# Reading an antibody interface against an RND transporter

The starting design is an antibody Fv whose heavy and light chains sit together over a loop of its target, an RND transporter from Pseudomonadaceae (the sequence may be just one domain of it). Every structure and every change in binding here comes from computation, not measurement.

Target: MKKPLLIAALAALFSLPLQAADPAPLSQGEVRKVDAAAQKITLRHGPIASIGMPPMTMVFEVEPGSLLEGVEAGDKVRFQARQEGNRYIVTELQVVEQ

Starting design: VH: EVQLVQSGAEVKKPGSSVKVSCKASGYTFRNNYISWVRQAPGQGLEWMGEIRVSSGKTYYAQKFQGRVTITADESTSTAYMELSSLRSEDTAVYYCARRSSTERPEAYWGQGTLVTVSS VL: NFMLTQPHSVSESPGKTVTISCTRSSGKIDNHVVQWYQQRPGSAPTTVIYRNSYRASGVPDRFSGSIDSSSNSASLTISGLKTEDEADYYCQSVDLSTRVRVFGGGTKLTVL

In silico complex, binder last:
């Protein structure tokens, strides 16, 4: 006599946390040019939610300039940016493998 | 565990070439820079050059430009350093070192390969 | 062509603080990145500091790195010295434009 094993998957009611949603997810982009002497990077990027920027290609300042170590044109990156008036500044930058 | 295992010690004659291997395990090889550094007996560290594995792009110290060739083989997760026109002052321990292009760039070092150049 | 000059040797007692300097001969140190490496006798080097001031994994917070623009130098500071800190220490500069690296001559630290 076969009895079906009924596993009632009770969806666990996690209070999905008000754990801080991660700070805004890092933006994505592709490096078009690196100017290490000027501490600047040109990114073709997706949306940048933290500053309300739509996808485009533009030049960013980089703070600190040491974030440019190991970054080359053609790299896909995740990054964080902030805006100070007309200055757009990358403050986190990570090369992402393809 | 990230490991870099280098080929064994070699004895070479002046004028010949040596090719040292550096096999990586425990991580994704493509996501790395592999550097080569040598140390003559009783001397300090000397950077020779490096390769970015994903692009194959190489960077060499001026002193070694034209004598050193650094390559990588992704299918075997192995980097190579070839030094040509050997002289007695090339006697040294040769180290490979790995740093990630996708994470914090702290280096992990191989055990070293002694290359002795003598007649 | 530039050089990184380190003192040949330094010594200090356990529990004290030592600073190892690394002076760049030409070009501004601010336009480059400095790393620090430790090498115990008979061993391969290990990373202590990268990107001027970030500690490598497993390195105690008593190790710190800094840059001084006015003297065109980098410094490795080790506080609370322990006998296991006895080693050779090398600075390395990374030219961000050319990606070329240069080591300093090394400093032998003796812990008395």

Numbering is sequential along each chain. Antibody residues are marked heavy or light, and unmarked residues are the target's.

The loop runs from E69 to E72. Light R51 and light R101 form salt bridges with E69, and light L96 rests against it. E72 pairs with heavy R52 and light R99 and takes hydrogen bonds from heavy Y33 and heavy Y59. On the flanks, light V33 meets S66, while heavy T102 lies against V95 and E97.

## Step 1. What does an acid do at light 97?

The edit is S to D at light position 97, in CDR-L3, where serine grazes the helix residues A36 and A37.

Result: Predicted binding is about the same, so the start remains the baseline, the design each edit is made on and judged against. Aspartate only brushes the same alanines.

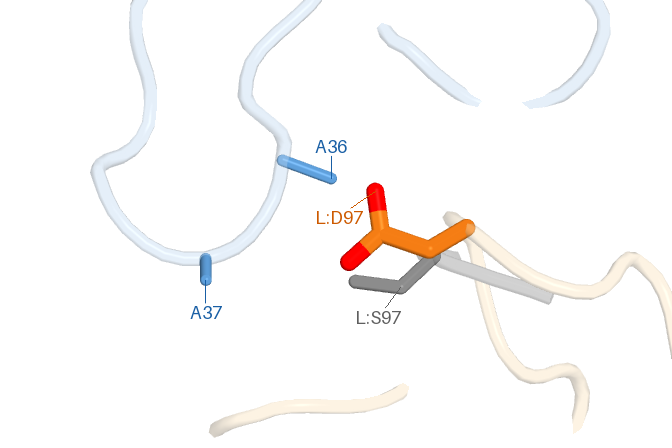
Light S to D at position 97 beside A36 and A37, with the old side chain gray, the new one orange and target residues blue. Throughout, dashed lines are the polar contacts of just the one model drawn; the text goes by what most predictions agree on, which may be fewer bonds.

## Step 2. What if three loops change together?

The edits are Y to H at heavy position 33, S to Y at heavy position 54 and L to T at light position 96. The tyrosine hydrogen-bonds to E72 and the G70 backbone, the serine has no steady partner, and the leucine touches E69.

Result: This is a far poorer predicted binder, with no reliable placement on the target. Disturbing both ends of the loop may be responsible, but no single edit can be blamed.

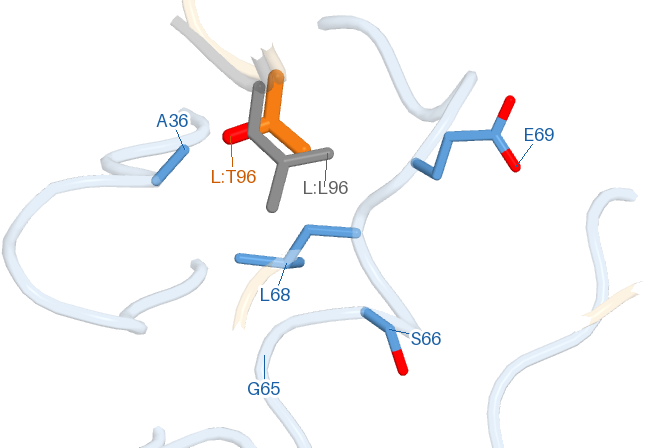
Light L to T at position 96, with A36, G65, S66, L68 and E69.

## Step 3. Can glutamine stand in at light 99?

R to Q at light position 99 replaces an arginine that pairs with E72 and hydrogen-bonds to the V71 backbone.

Result: The variant is a comparable predicted binder, and the baseline stays. Glutamine just skims G70 and E72, suggesting this salt bridge is dispensable.

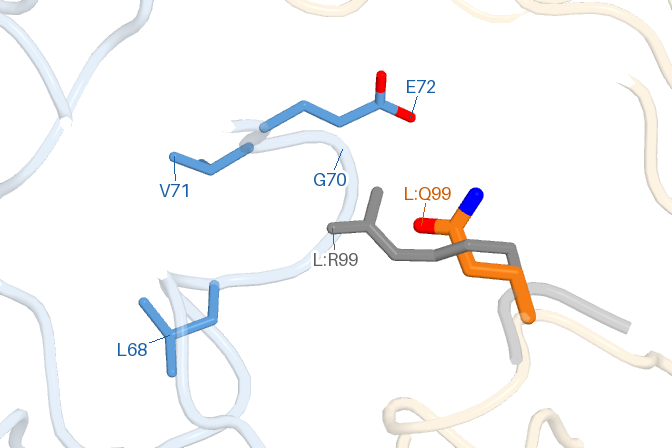
Light R to Q at position 99, with L68, G70, V71 and E72.

## Step 4. How does histidine fare at light 51?

The edit is R to H at light position 51, in CDR-L2. The arginine leans on S66 and holds E69 by both charge and backbone.

Result: Predicted binding hardly moves, and the baseline stays. Histidine hydrogen-bonds to E69, which may be enough, even though light R99 also loses its salt bridge to E72.

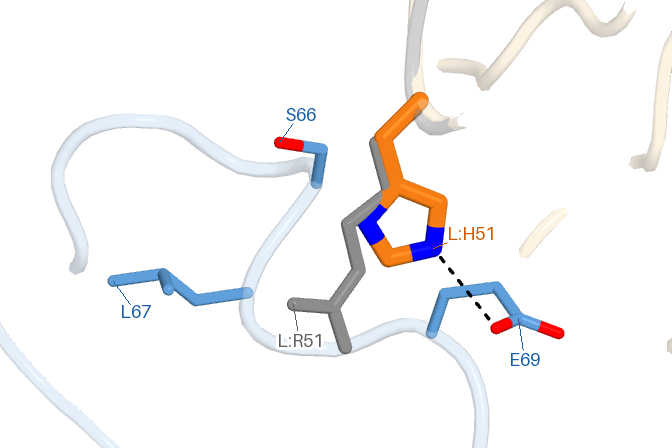
Light R to H at position 51, with S66, L67 and E69.

## Step 5. What do three small swaps add up to?

They are S to T at heavy position 54, T to S at heavy position 102 and S to A at light position 97. Only the threonine has close contacts, with V95 and E97.

Result: An equivalent predicted binder emerges, and the edits are dropped. Heavy T54 finds no partner, heavy S102 grazes V95 and light A97 grazes A36. Heavy S101 settles against G70, perhaps offsetting the lost packing.

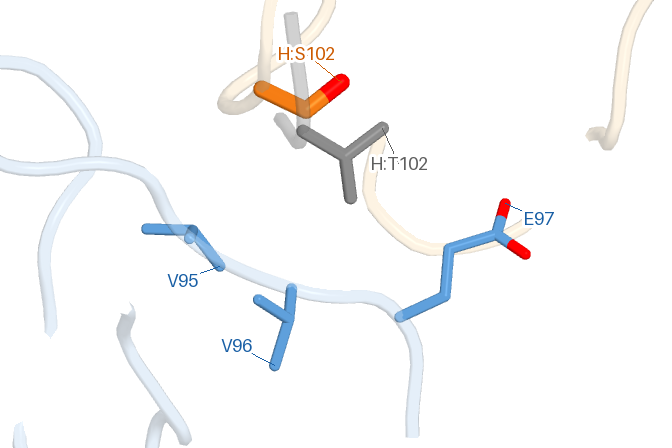
Heavy T to S at position 102, with V95, V96 and E97.

## Step 6. What does a positive charge do at heavy 59?

Y to R at heavy position 59, in CDR-H2, replaces a tyrosine hydrogen-bonded to E72.

Result: As a predicted binder it is level with the baseline, which stays. The arginine scarcely reaches E72 and forms no salt bridge.

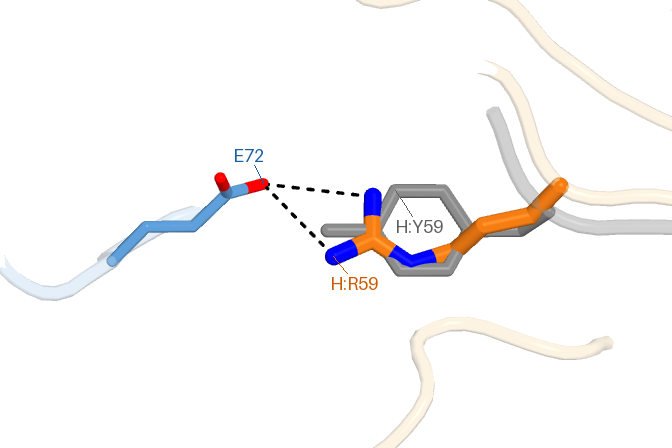
Heavy Y to R at position 59, beside E72.

## Step 7. Does a hydrophobic side chain suit light 99?

R to L at light position 99 removes the arginine that engages V71 and E72.

Result: Leucine makes a poorer predicted binder, and its complex cannot be modelled with confidence. Since glutamine is tolerated, this site probably needs polarity more than charge.

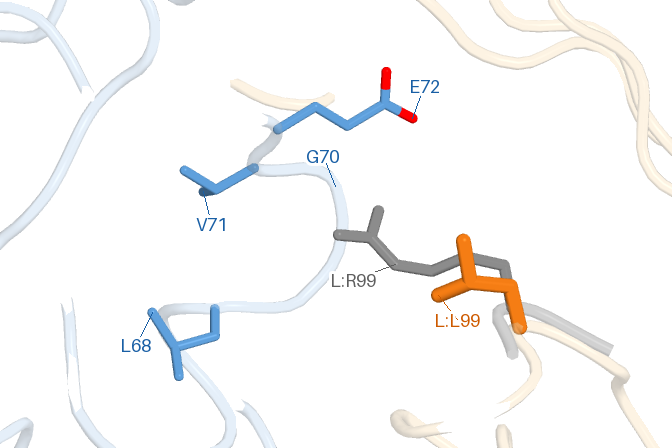
Light R to L at position 99, with L68, G70, V71 and E72.

## Step 8. How much does the hydroxyl at heavy 59 matter?

Y to F at heavy position 59 keeps the ring but deletes the group that bonds to E72.

Result: Predicted binding is much the same, and tyrosine stays. Phenylalanine only brushes E72, whose other partners likely cover the loss.

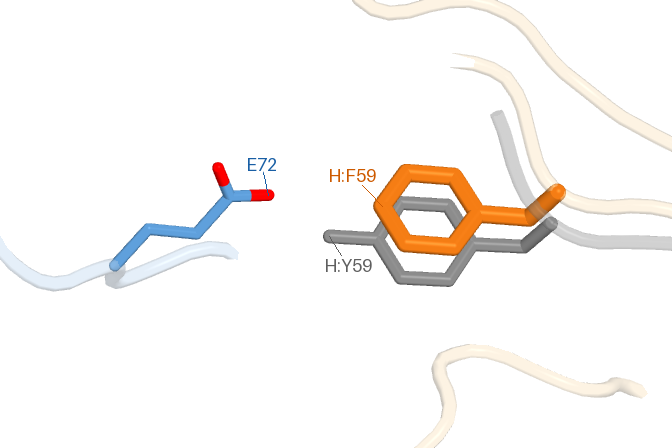
Heavy Y to F at position 59, beside E72.

## Step 9. What does a branched side chain do at light 97?

S to V at light position 97 replaces the serine that skims A36 and A37.

Result: This is a better predicted binder and becomes the baseline. Valine nestles against both alanines, and their methyl groups probably suit its nonpolar surface.

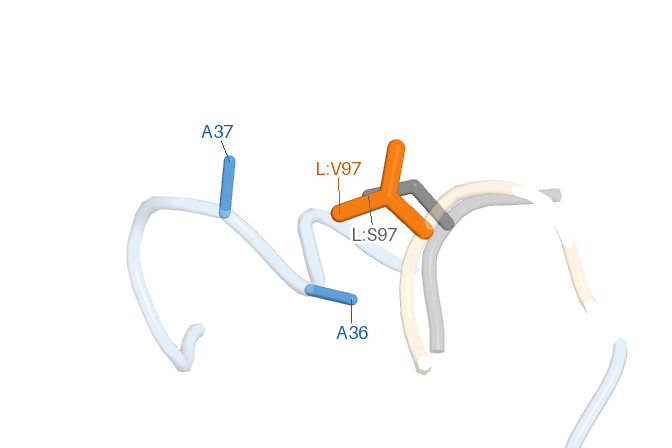
Light S to V at position 97, with A36 and A37.

## Step 10. Does light 51 need its charge?

R to Q at light position 51 gives up a salt bridge and a backbone hydrogen bond, both with E69.

Result: The variant is a similar predicted binder and is not kept. Glutamine bonds to the S66 backbone, while light V33 and light V94 close on E69, possibly compensating.

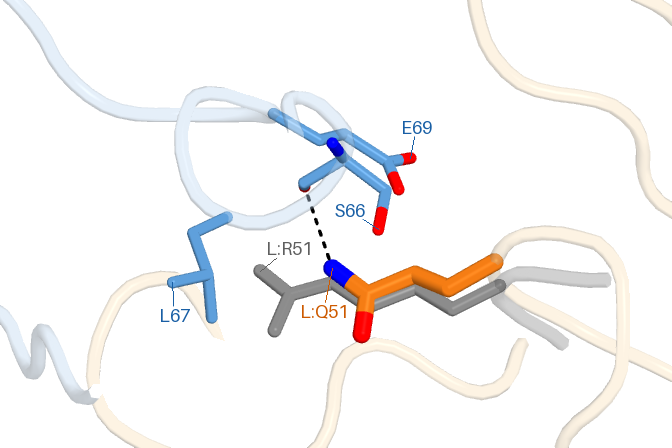
Light R to Q at position 51, with S66, L67 and E69.

## Step 11. What if both position 31s change along with heavy 59?

The edits are N to R at heavy position 31, Y to H at heavy position 59 and N to S at light position 31. The heavy asparagine grazes E97 and Q98, the tyrosine bonds to E72, and the light asparagine grazes Q39.

Result: Together they give a poorer predicted binder. Heavy R31 gains a salt bridge to D75, but the other two have no steady contact and heavy T102 leaves V96. Those losses may outweigh the gain.

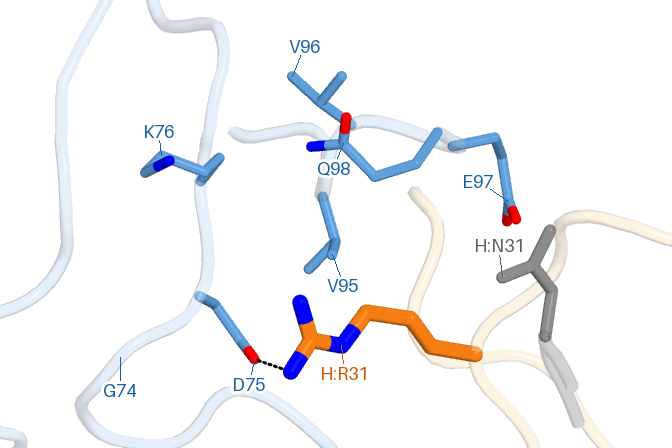
Heavy N to R at position 31, with nearby residues including D75, E97 and Q98.

## Step 12. How does arginine at heavy 59 behave on this baseline?

Y to R at heavy position 59 again replaces the tyrosine bonded to E72, now with light V97 present.

Result: Predicted binding is essentially unchanged, and tyrosine stays. Heavy R59 and heavy K57 both pair with E72, but light R99 lets go, so the acid seems merely to trade partners.

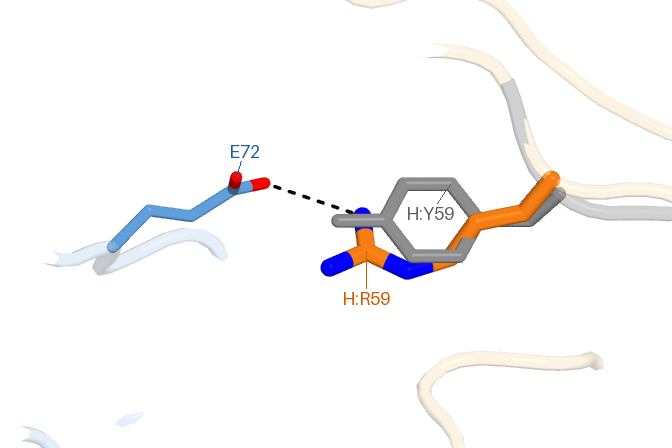
Heavy Y to R at position 59, next to E72.

## Step 13. What follows an edit in each heavy loop?

The edits are N to R at heavy position 31, R to M at heavy position 52 and T to S at heavy position 102. The asparagine skims E97 and Q98, the arginine bridges E72 and D75, and the threonine rests on V95 and V96.

Result: The combination is a far poorer predicted binder, with no dependable pose. Losing both salt bridges is a plausible cause, though the edits are not separated.

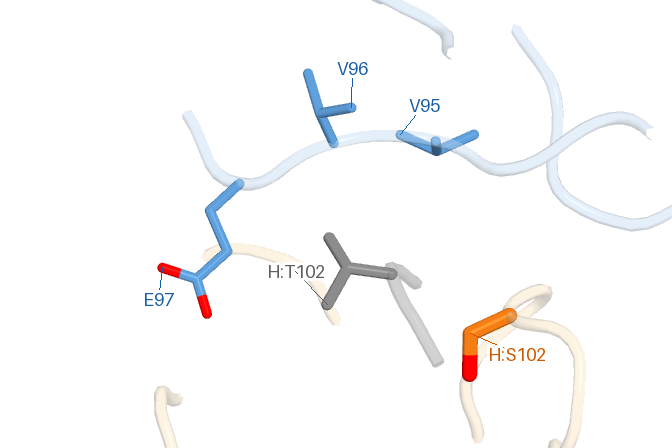
Heavy T to S at position 102, laid onto the earlier design's pose, with V95, V96 and E97.

## Step 14. Can a neutral amide serve at heavy 52?

R to N at heavy position 52 changes only the arginine spanning E72 and D75.

Result: It is a poorer predicted binder. Asparagine hydrogen-bonds to E72, but both salt bridges go and heavy T102 slips off V96. Length and charge likely both matter here.

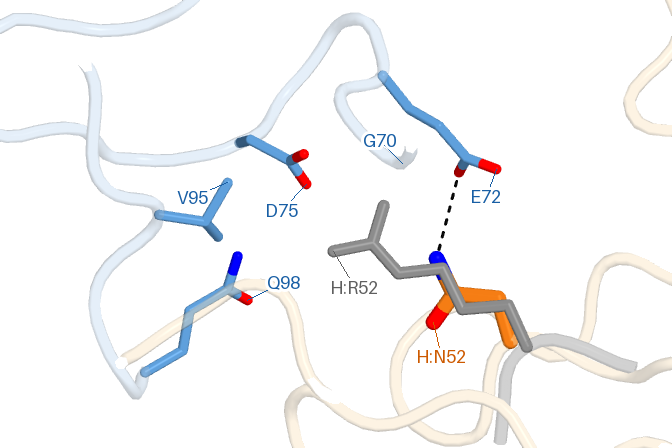
Heavy R to N at position 52, with G70, E72, D75, V95 and Q98.

## Step 15. What does one more carbon do at light 97?

V to L at light position 97 enlarges the side chain seated on A36 and A37.

Result: Leucine yields a poorer predicted binder, so valine stays. It only grazes A36, and light R51 loses its salt bridge to E69. The site appears to select for shape as well as hydrophobicity.

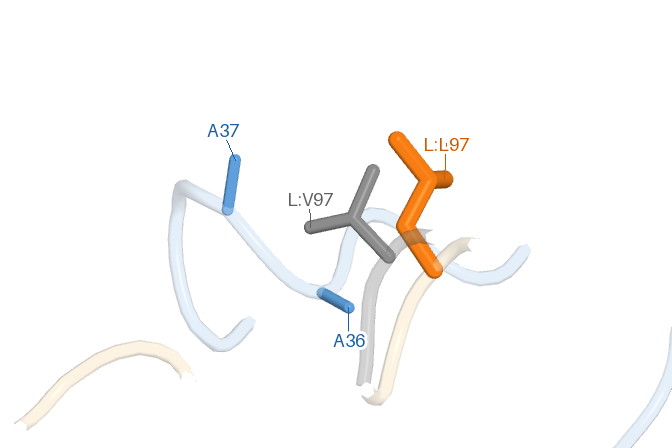
Light V to L at position 97, with A36 and A37.

## Step 16. How does added bulk sit at heavy 101?

S to I at heavy position 101, in CDR-H3, replaces a serine that just brushes V95.

Result: The variant is a better predicted binder and takes over as the baseline. Isoleucine presses against V95, probably burying more nonpolar surface, and heavy S54 now meets Q98.

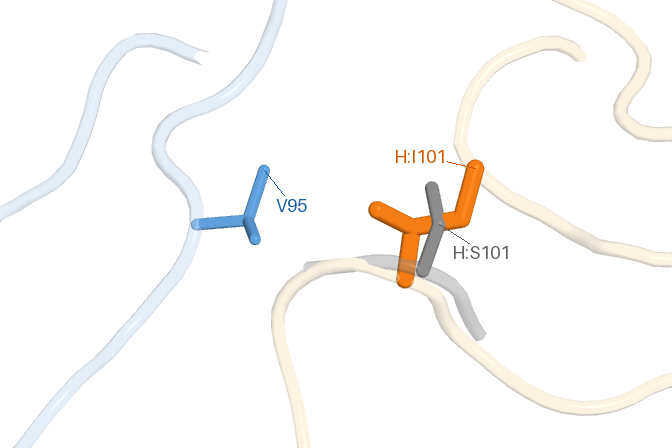
Heavy S to I at position 101, beside V95.

## Step 17. What happens when charges are rearranged?

The edits are S to D at heavy position 54, K to S at heavy position 57 and D to M at light position 30. The serine rests on Q98, the lysine grazes E72 and the aspartate grazes Q39.

Result: This is a better predicted binder, and all three edits join the baseline. Heavy S57 and heavy S55 now hydrogen-bond to E72, while heavy Y33 stops doing so. Heavy D54 and light M30 only skim Q98 and Q39, respectively. The new bonds may help, but no edit can be credited alone.

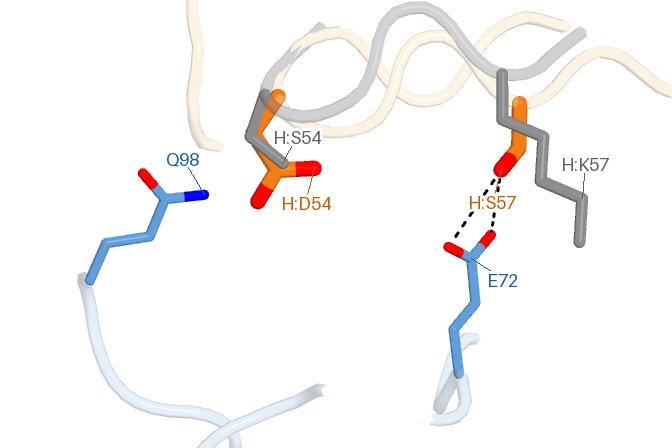
Heavy K to S at position 57 and S to D at position 54, with E72 and Q98.

## Step 18. What if lysine returns to heavy 57?

S to K at heavy position 57 replaces the serine bonded to E72.

Result: The two are comparable predicted binders, and serine stays. Lysine forms a salt bridge with E72, and heavy Y33 regains its bond there as heavy S55 loses its own. The serine alone is thus unlikely to explain the previous gain, and the contacts leave the cause unclear.

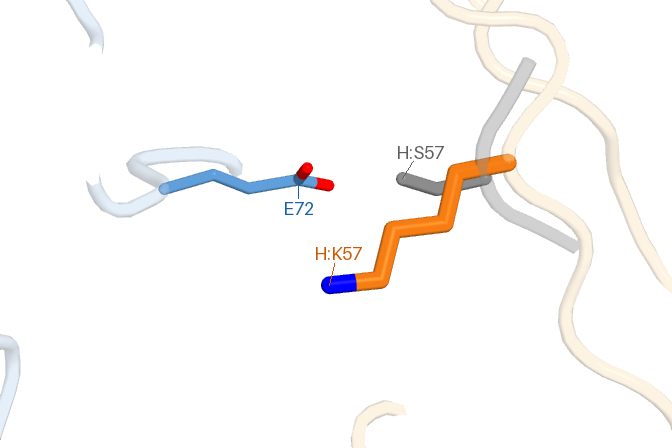
Heavy S to K at position 57, beside E72.

## What this target wants from a binder

The best design comes from step 17 and is a far better predicted binder than the start, with a confidently modelled interface. It carries heavy D54, heavy S57, heavy I101, light M30 and light V97.

Final design: VH: EVQLVQSGAEVKKPGSSVKVSCKASGYTFRNNYISWVRQAPGQGLEWMGEIRVDSGSTYYAQKFQGRVTITADESTSTAYMELSSLRSEDTAVYYCARRSITERPEAYWGQGTLVTVSS VL: NFMLTQPHSVSESPGKTVTISCTRSSGKIMNHVVQWYQQRPGSAPTTVIYRNSYRASGVPDRFSGSIDSSSNSASLTISGLKTEDEADYYCQSVDLVTRVRVFGGGTKLTVL

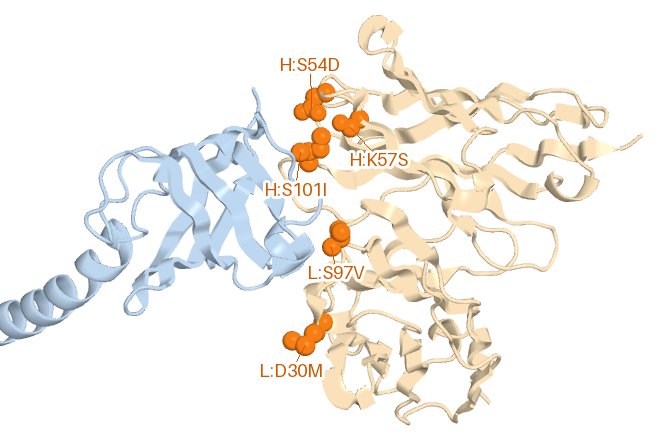
The final complex, with the target pale blue, the binder pale orange and side chains that differ from the start as orange spheres.

The predictions favor a polar center with fitted hydrophobic edges. At the center, heavy 52 wants arginine to span E72 and D75. Heavy Y33 holds G70, and heavy R99, light R51 and light R101 pair with E69, though of these only light R51 is edited alone. Light 51, heavy 57 and heavy 59 each tolerate some substitution.

At the edges, the predictions favor valine at light 97 against A36 and A37, and isoleucine at heavy 101 against V95. They disfavor leucine at light 97 or light 99 and a short, neutral side chain at heavy 52, and they show no clear reward for bringing further positive charges to E72.